The surface this nanobody covered on its target, a bacterial ParE-like toxin domain-containing protein, ran from a short strand near the N-terminus across the faces of two helices. It was a patch of aromatic side chains with charged residues around the edges.

Target sequence: MAIISLPTKRFWKCYWNLPGKIRTLADNSYKLWKEDPFHPSLKFEEIRPDIWRIKIGYRYRAIAKRYDNSVVWMWIGSHEDYNKLLGRV

Starting nanobody sequence: DVQLQESGGGSVQAGGSLTLSCTASGLISNKYSFGWYRQAPGKERELIATIFTPVFIQYKDSVQGRFIITRDNTGDNTKSTVTLQMNRLKPEDTAVYYCNTYDYETDRETWGQGTRVTVSS

Predicted structure:
Amino acid sequence: MAIISLPTKRFWKCYWNLPGKIRTLADNSYKLWKEDPFHPSLKFEEIRPDIWRIKIGYRYRAIAKRYDNSVVWMWIGSHEDYNKLLGRV
Amino acid sequence: DVQLQESGGGSVQAGGSLTLSCTASGLISNKYSFGWYRQAPGKERELIATIFTPVFIQYKDSVQGRFIITRDNTGDNTKSTVTLQMNRLKPEDTAVYYCNTYDYETDRETWGQGTRVTVSS
Repeated sequence: MAIISLPTKRFWKCYWNLPGKIRTLADNSYKLWKEDPFHPSLKFEEIRPDIWRIKIGYRYRAIAKRYDNSVVWMWIGSHEDYNKLLGRV
Repeated sequence: DVQLQESGGGSVQAGGSLTLSCTASGLISNKYSFGWYRQAPGKERELIATIFTPVFIQYKDSVQGRFIITRDNTGDNTKSTVTLQMNRLKPEDTAVYYCNTYDYETDRETWGQGTRVTVSS
């Protein structure tokens, strides 16, 4: 059963604020995620109940809320901002 | 301001193909998504395809596998062309098709005037 991806408007605003090279990495990571969500390089892992993360290169992360058959992509940004967001949730 | 012009609509028999084009002008940045909507007589306008990036594309289930959305990848932000290749058309695909953009910098949505597609049995 395929996992349906549902990016939010907030996610896209964050995406467009990324440097251009990082947007390319995000595109490639998403393409890999669609083919194999649990590919080891993505580190697609639950970090809080129903909150999942992937790695986008070494310095960037994306966050999703996971449902039975879908993920809702909520945020993408630098590793530094990710630590702030996650550590203060 | 962004302006959208659809083209490529017309009449075709079931099983046929049509290619719709949407030319966007007045773009200020590359921070736009493009969508195709359609509205059949007496029905609500429905989203059928969205292209967020060249690799992030979503289709409504009813057109998945038959319709292909593509976008010009040249990197020129002042003009862009979005194409909807419609294959194996069915009478149920008869509608006015609208191109739409969403600007993530300004939160503005822009609509084209629509192009009519008629699919006969």

Every structure and outcome here came from computation, and none was confirmed by experiment. Residues are numbered sequentially along each chain, without an antibody numbering scheme. Mutations were all in the binder, and each design was compared with the parent, meaning the best design up to that point.

At the outset, the binder's CDR1 touched target W16, and its CDR3 lay along the same helix, from K9 to W16. CDR2 stretched from target S5 and P7 on the strand, over W12 and Y15, to D27 and Y30 on the second helix.

The first design carried F52→G in CDR2, and its predicted affinity was lower than the parent's. The phenylalanine had rested against target W12, whereas glycine only grazed W12 and W16. Nearby, binder T53 picked up target W16, and binder F56 traded target P7 for F11 and D27. Those new contacts apparently could not make up for removing a ring from the tryptophan's surface.

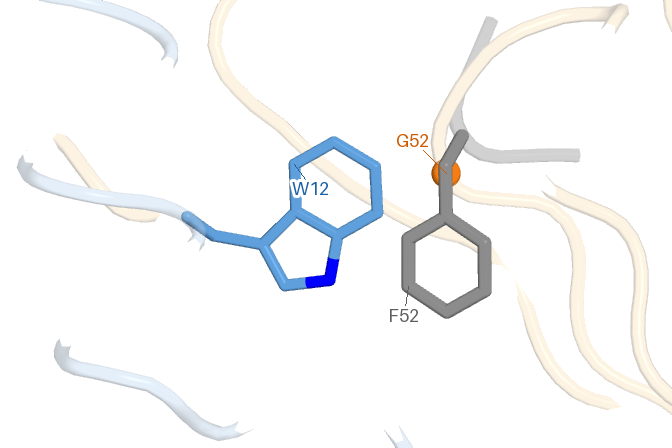
F52→G beside target W12, with the old side chain in gray, the new one in orange and target residues in blue. Throughout, dashed lines are the polar contacts of just the one model drawn; a bond that most other predictions lack is treated as absent in the text.

With T53→L, also in CDR2, the modelled affinity fell sharply. Threonine had sat against target W12 and Y15, but the leucine design could not be placed on the target with confidence. An aromatic neighborhood usually welcomes a hydrocarbon side chain, so shape may have been the problem: threonine branches right next to the backbone, while leucine branches one carbon farther out.

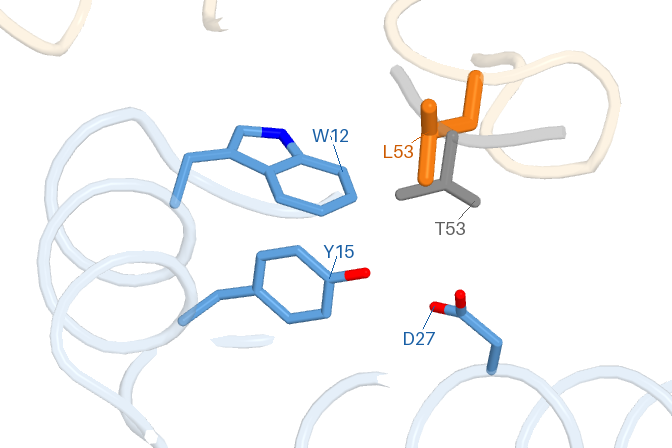
T53→L with target W12, Y15 and D27.

Introducing Y102→W into CDR3 impaired predicted binding. Both the tyrosine and the tryptophan lay against target K9, whose long hydrocarbon stem and positive tip suit an aromatic partner. The contacts did not explain the loss, though the bulkier ring system may have fitted less comfortably.

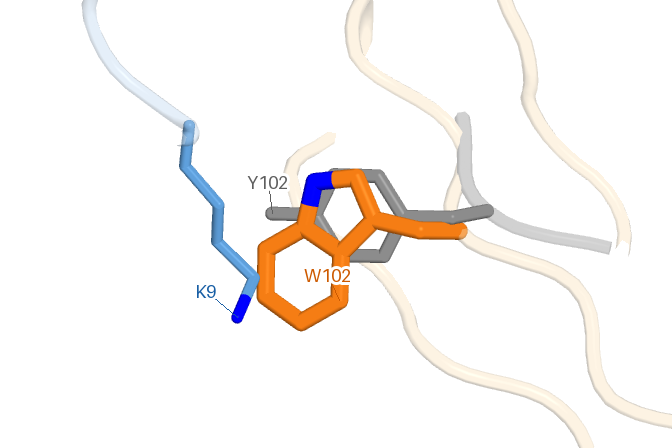
Y102→W with target K9.

In the computed comparison, Q58→S in CDR2 appeared to compromise binding severely. Glutamine had donated or accepted a hydrogen bond at the backbone of target S5, and with serine there was no dependable binding arrangement to inspect. Serine can form hydrogen bonds too, but it probably offered too little reach or surface to engage the strand.

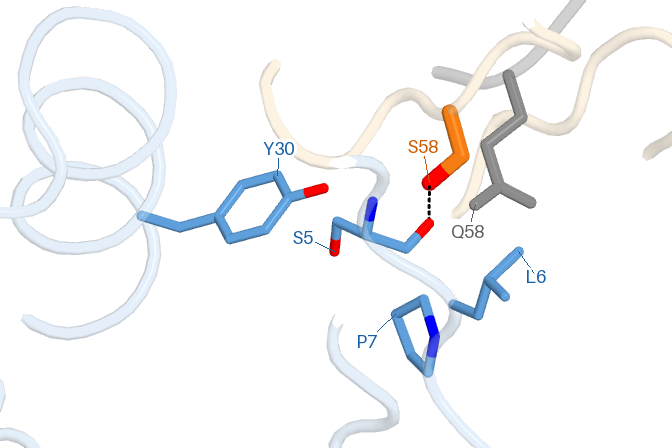
Q58→S with target S5, L6, P7 and Y30.

For F52→L, the expected affinity was far below the parent's. The contact between phenylalanine and target W12 gave way to a complex too uncertain to interpret. Leucine kept the position hydrophobic, so this result, together with the glycine design, suggested that the site needed a flat aromatic ring.

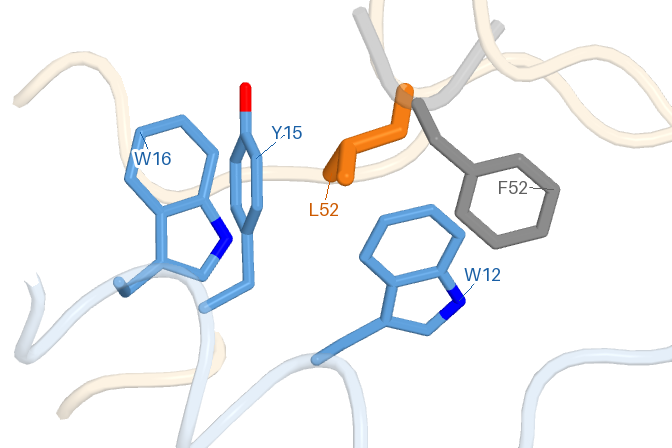
F52→L with target W12, Y15 and W16.

With Y102→G, predicted affinity dropped steeply. The mutation removed the ring that had covered target K9, and no reliable docking emerged. Glycine also makes a loop more flexible, which could have unsettled CDR3. Tyrosine had now done better than both a larger and a much smaller residue.

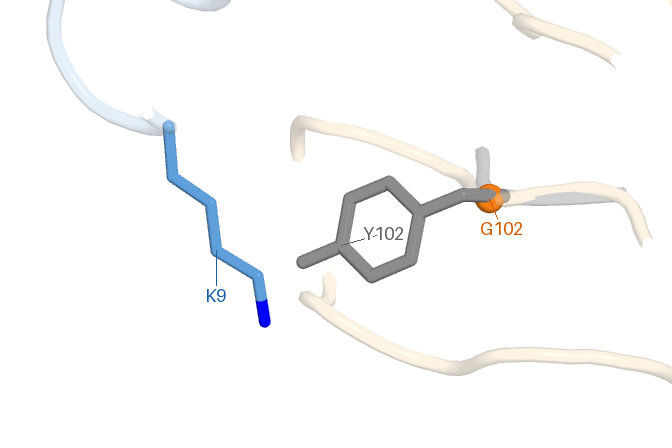
Y102→G with target K9.

Placed in CDR1, K31→S had essentially no effect on modelled binding. Serine touched target W16 just as lysine had, so neither the long chain nor its positive charge seemed to contribute much. With no gain, the parent kept its lysine.

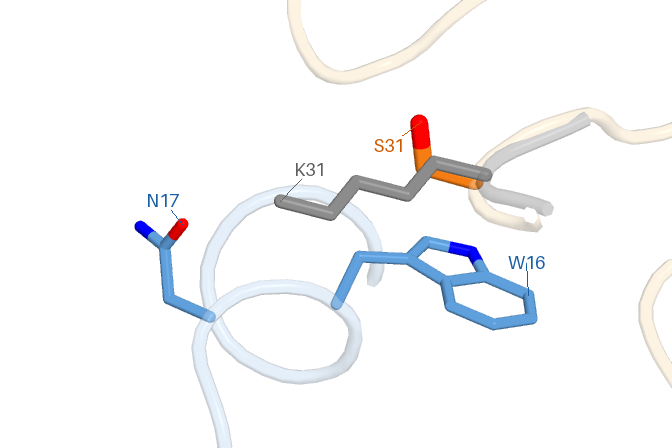
K31→S with target W16 and N17.

Going by the prediction, Y104→F in CDR3 weakened binding. Tyrosine had contacted target K9, W12, K13 and W16, and phenylalanine kept all of these except K13. The side chains differ only by a hydroxyl, which plausibly suited a spot flanked by lysines, although the lost contact need not have been the cause. The starting sequence remained the parent.

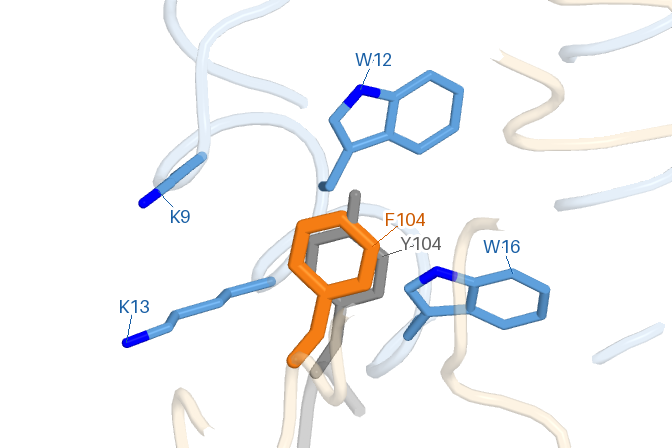
Y104→F with target K9, W12, K13 and W16.

For Q58→I, predicted affinity improved over the parent. The hydrogen bond to the backbone of target S5 disappeared, and isoleucine settled against target P7 instead. Binder F52 also reached P7, while binder Y104 lost touch with target K13. The hydrogen bond was therefore dispensable, provided something useful replaced it. Proline's nonpolar ring is a natural partner for isoleucine, which could supply the surface that serine lacked. This design became the new parent.

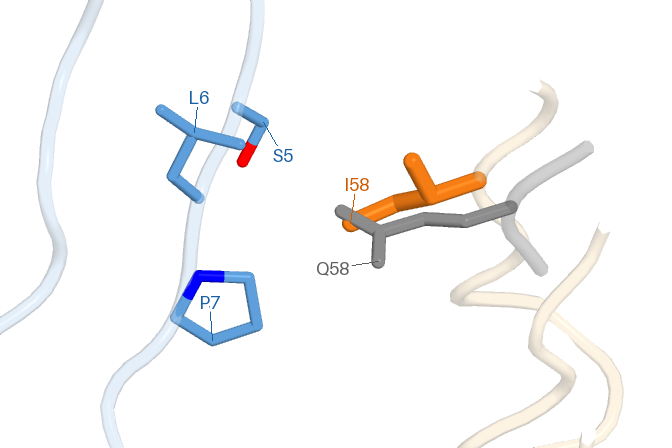
Q58→I with target S5, L6 and P7.

With D107→N in CDR3, the computed affinity fell. Aspartate had formed a salt bridge with target K13, which the neutral asparagine reduced to a hydrogen bond. Binder N30 also lost its contact with target W16. Since the two side chains are nearly the same size, the missing negative charge was the likeliest explanation.

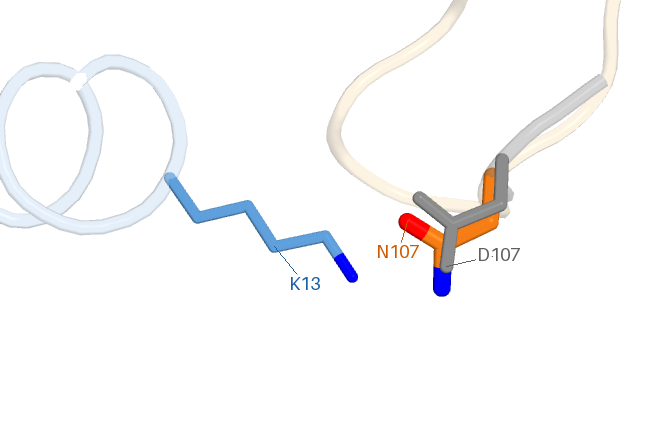
D107→N with target K13.

Putting V55→G into CDR2 greatly impaired predicted binding. Valine had leaned on target D27 in the second helix, and the glycine design had no well-defined placement. Valine cannot pair with an aspartate's charge, so its value probably lay in filling space against the helix or in restraining the loop.

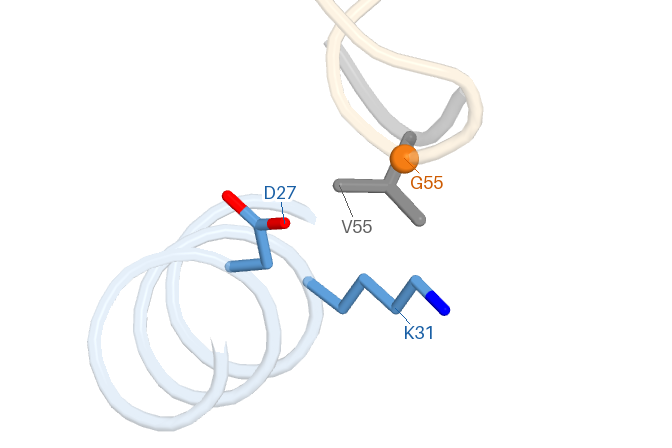
V55→G with target D27 and K31.

In the model, F52→Y appeared to boost binding. Tyrosine touched target P7 and W12, exactly as phenylalanine had in the parent, so the contacts did not reveal the source of the gain. It did preserve the aromatic ring that glycine and leucine lacked, and it added a hydroxyl that may have suited the local surroundings. The mutation was carried forward alongside Q58→I.

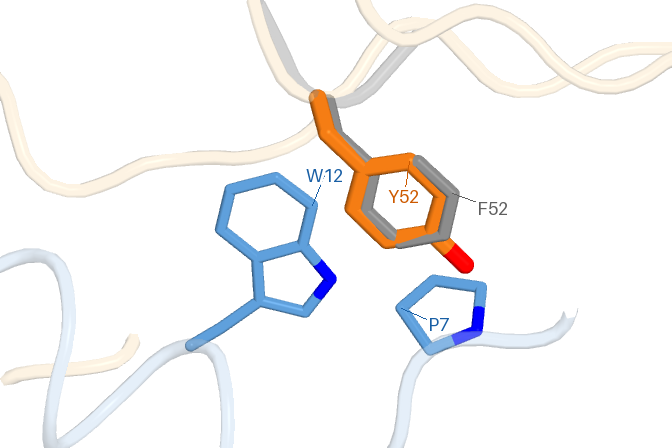
F52→Y with target P7 and W12.

For N30→L in CDR1, the expected affinity stayed about level with the parent's. Asparagine had lain against target W16, while leucine only brushed it, and binder Y104 regained target K13. Extra hydrophobicity seemed to offer little where the side chain hardly engaged the tryptophan. The asparagine stayed.

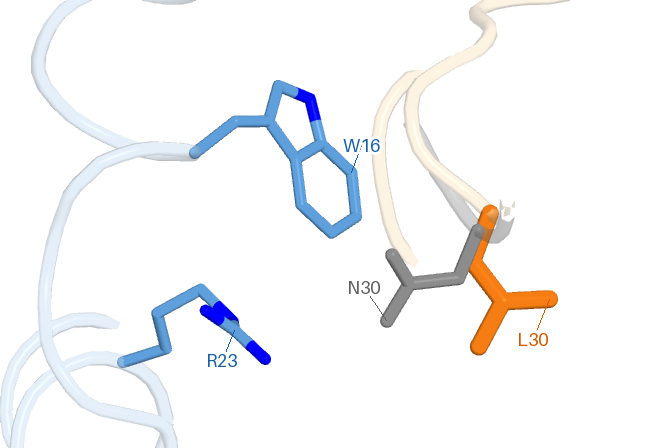
N30→L with target W16 and R23.

With T53→I, modelled affinity rose. Isoleucine kept threonine's contacts with target W12 and Y15 and extended to W16, while binder I58 gained target L6. The contrast with leucine was instructive, even though that design had a different parent. Isoleucine has the same atoms as leucine but branches next to the backbone, like threonine. It probably preserved the original fit while presenting more nonpolar surface to the aromatic cluster. This mutation joined the parent.

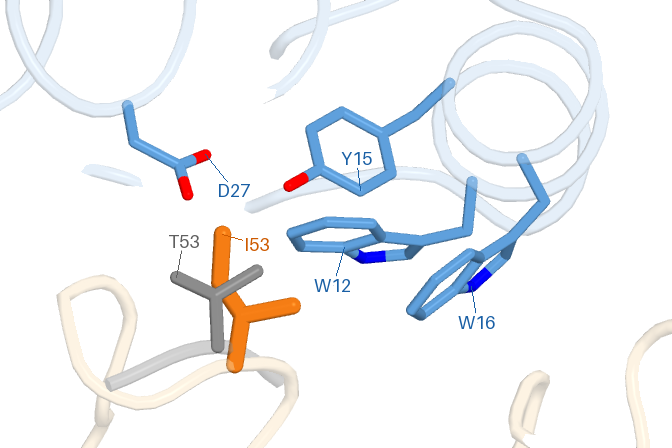
T53→I with target W12, Y15, W16 and D27.

Introducing F56→L into CDR2 caused a large loss in predicted binding. In the parent, phenylalanine contacted target S5, P7, W12, Y30 and W73, bridging the strands and both helices. Leucine held on to P7, W12 and Y30 but no longer reached S5 or W73. The smaller, nonplanar side chain apparently could not fill this broad site.

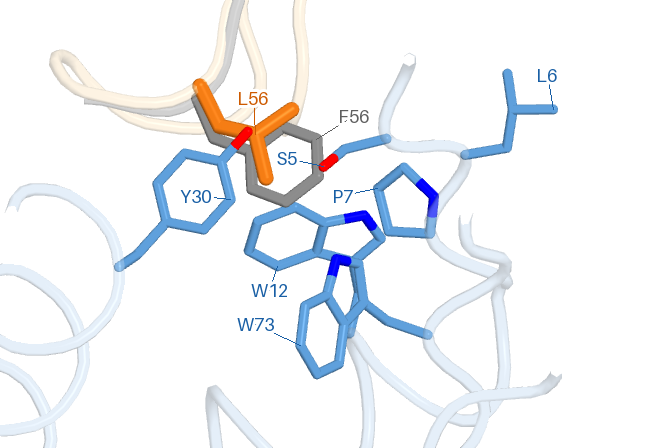
F56→L with target S5, L6, P7, W12, Y30 and W73.

By the computed comparison, K31→R appeared neutral. Arginine lay against target W16, as lysine and serine had. Its flat, charged group can stack on tryptophan, but no benefit showed here, and the mutation was not kept.

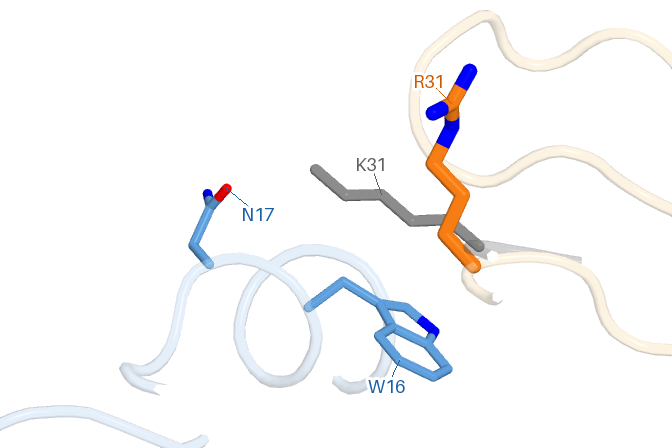
K31→R with target W16 and N17.

The best design overall combined F52→Y, T53→I and Q58→I, all in CDR2. Its predicted binding was far better than that of the starting nanobody, and its interface was modelled with confidence. In that complex, binder Y104 touched target K13, and binder V55 contacted target D27 and K31 while making a backbone hydrogen bond to K34.

Final nanobody sequence: DVQLQESGGGSVQAGGSLTLSCTASGLISNKYSFGWYRQAPGKERELIATIYIPVFIIYKDSVQGRFIITRDNTGDNTKSTVTLQMNRLKPEDTAVYYCNTYDYETDRETWGQGTRVTVSS

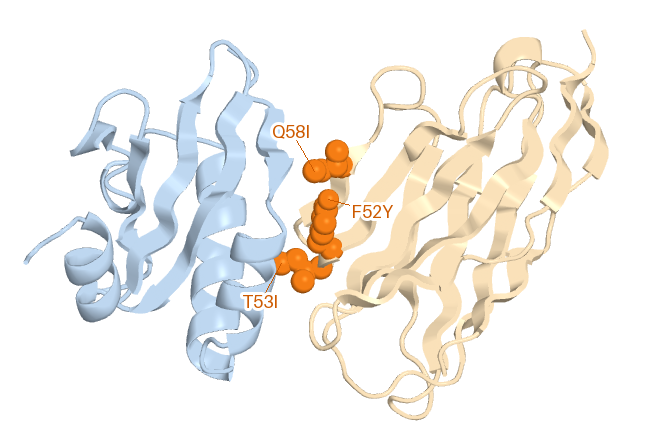
The whole final complex, with the target in pale blue, the binder in pale orange and the side chains that differ from the start as orange spheres.

For this target, the predictions favored a closely fitted, largely hydrophobic CDR2 over W12 and the neighboring strand. That meant an aromatic ring at binder position 52, preferably tyrosine, against target P7 and W12, and phenylalanine at 56, reaching across to Y30 and W73. Isoleucine was preferred at binder position 53, against target W12, Y15 and W16, and at 58, against L6 and P7. Valine was worth keeping at 55, beside the second helix.

Along the target's lysine-bearing edge, the predictions favored tyrosines at binder positions 102 and 104 and a negative charge at 107 to pair with target K13. Binder positions 30 and 31 tolerated the substitutions tried but gained nothing from them. The changes to avoid were glycine at 52, 55 or 102, serine at 58, tryptophan at 102, and loss of the hydroxyl at 104 or the charge at 107. Leucine fared very poorly at 52, 53 and 56, which suggested that hydrophobicity helped on this surface only when the side chain's shape also fitted.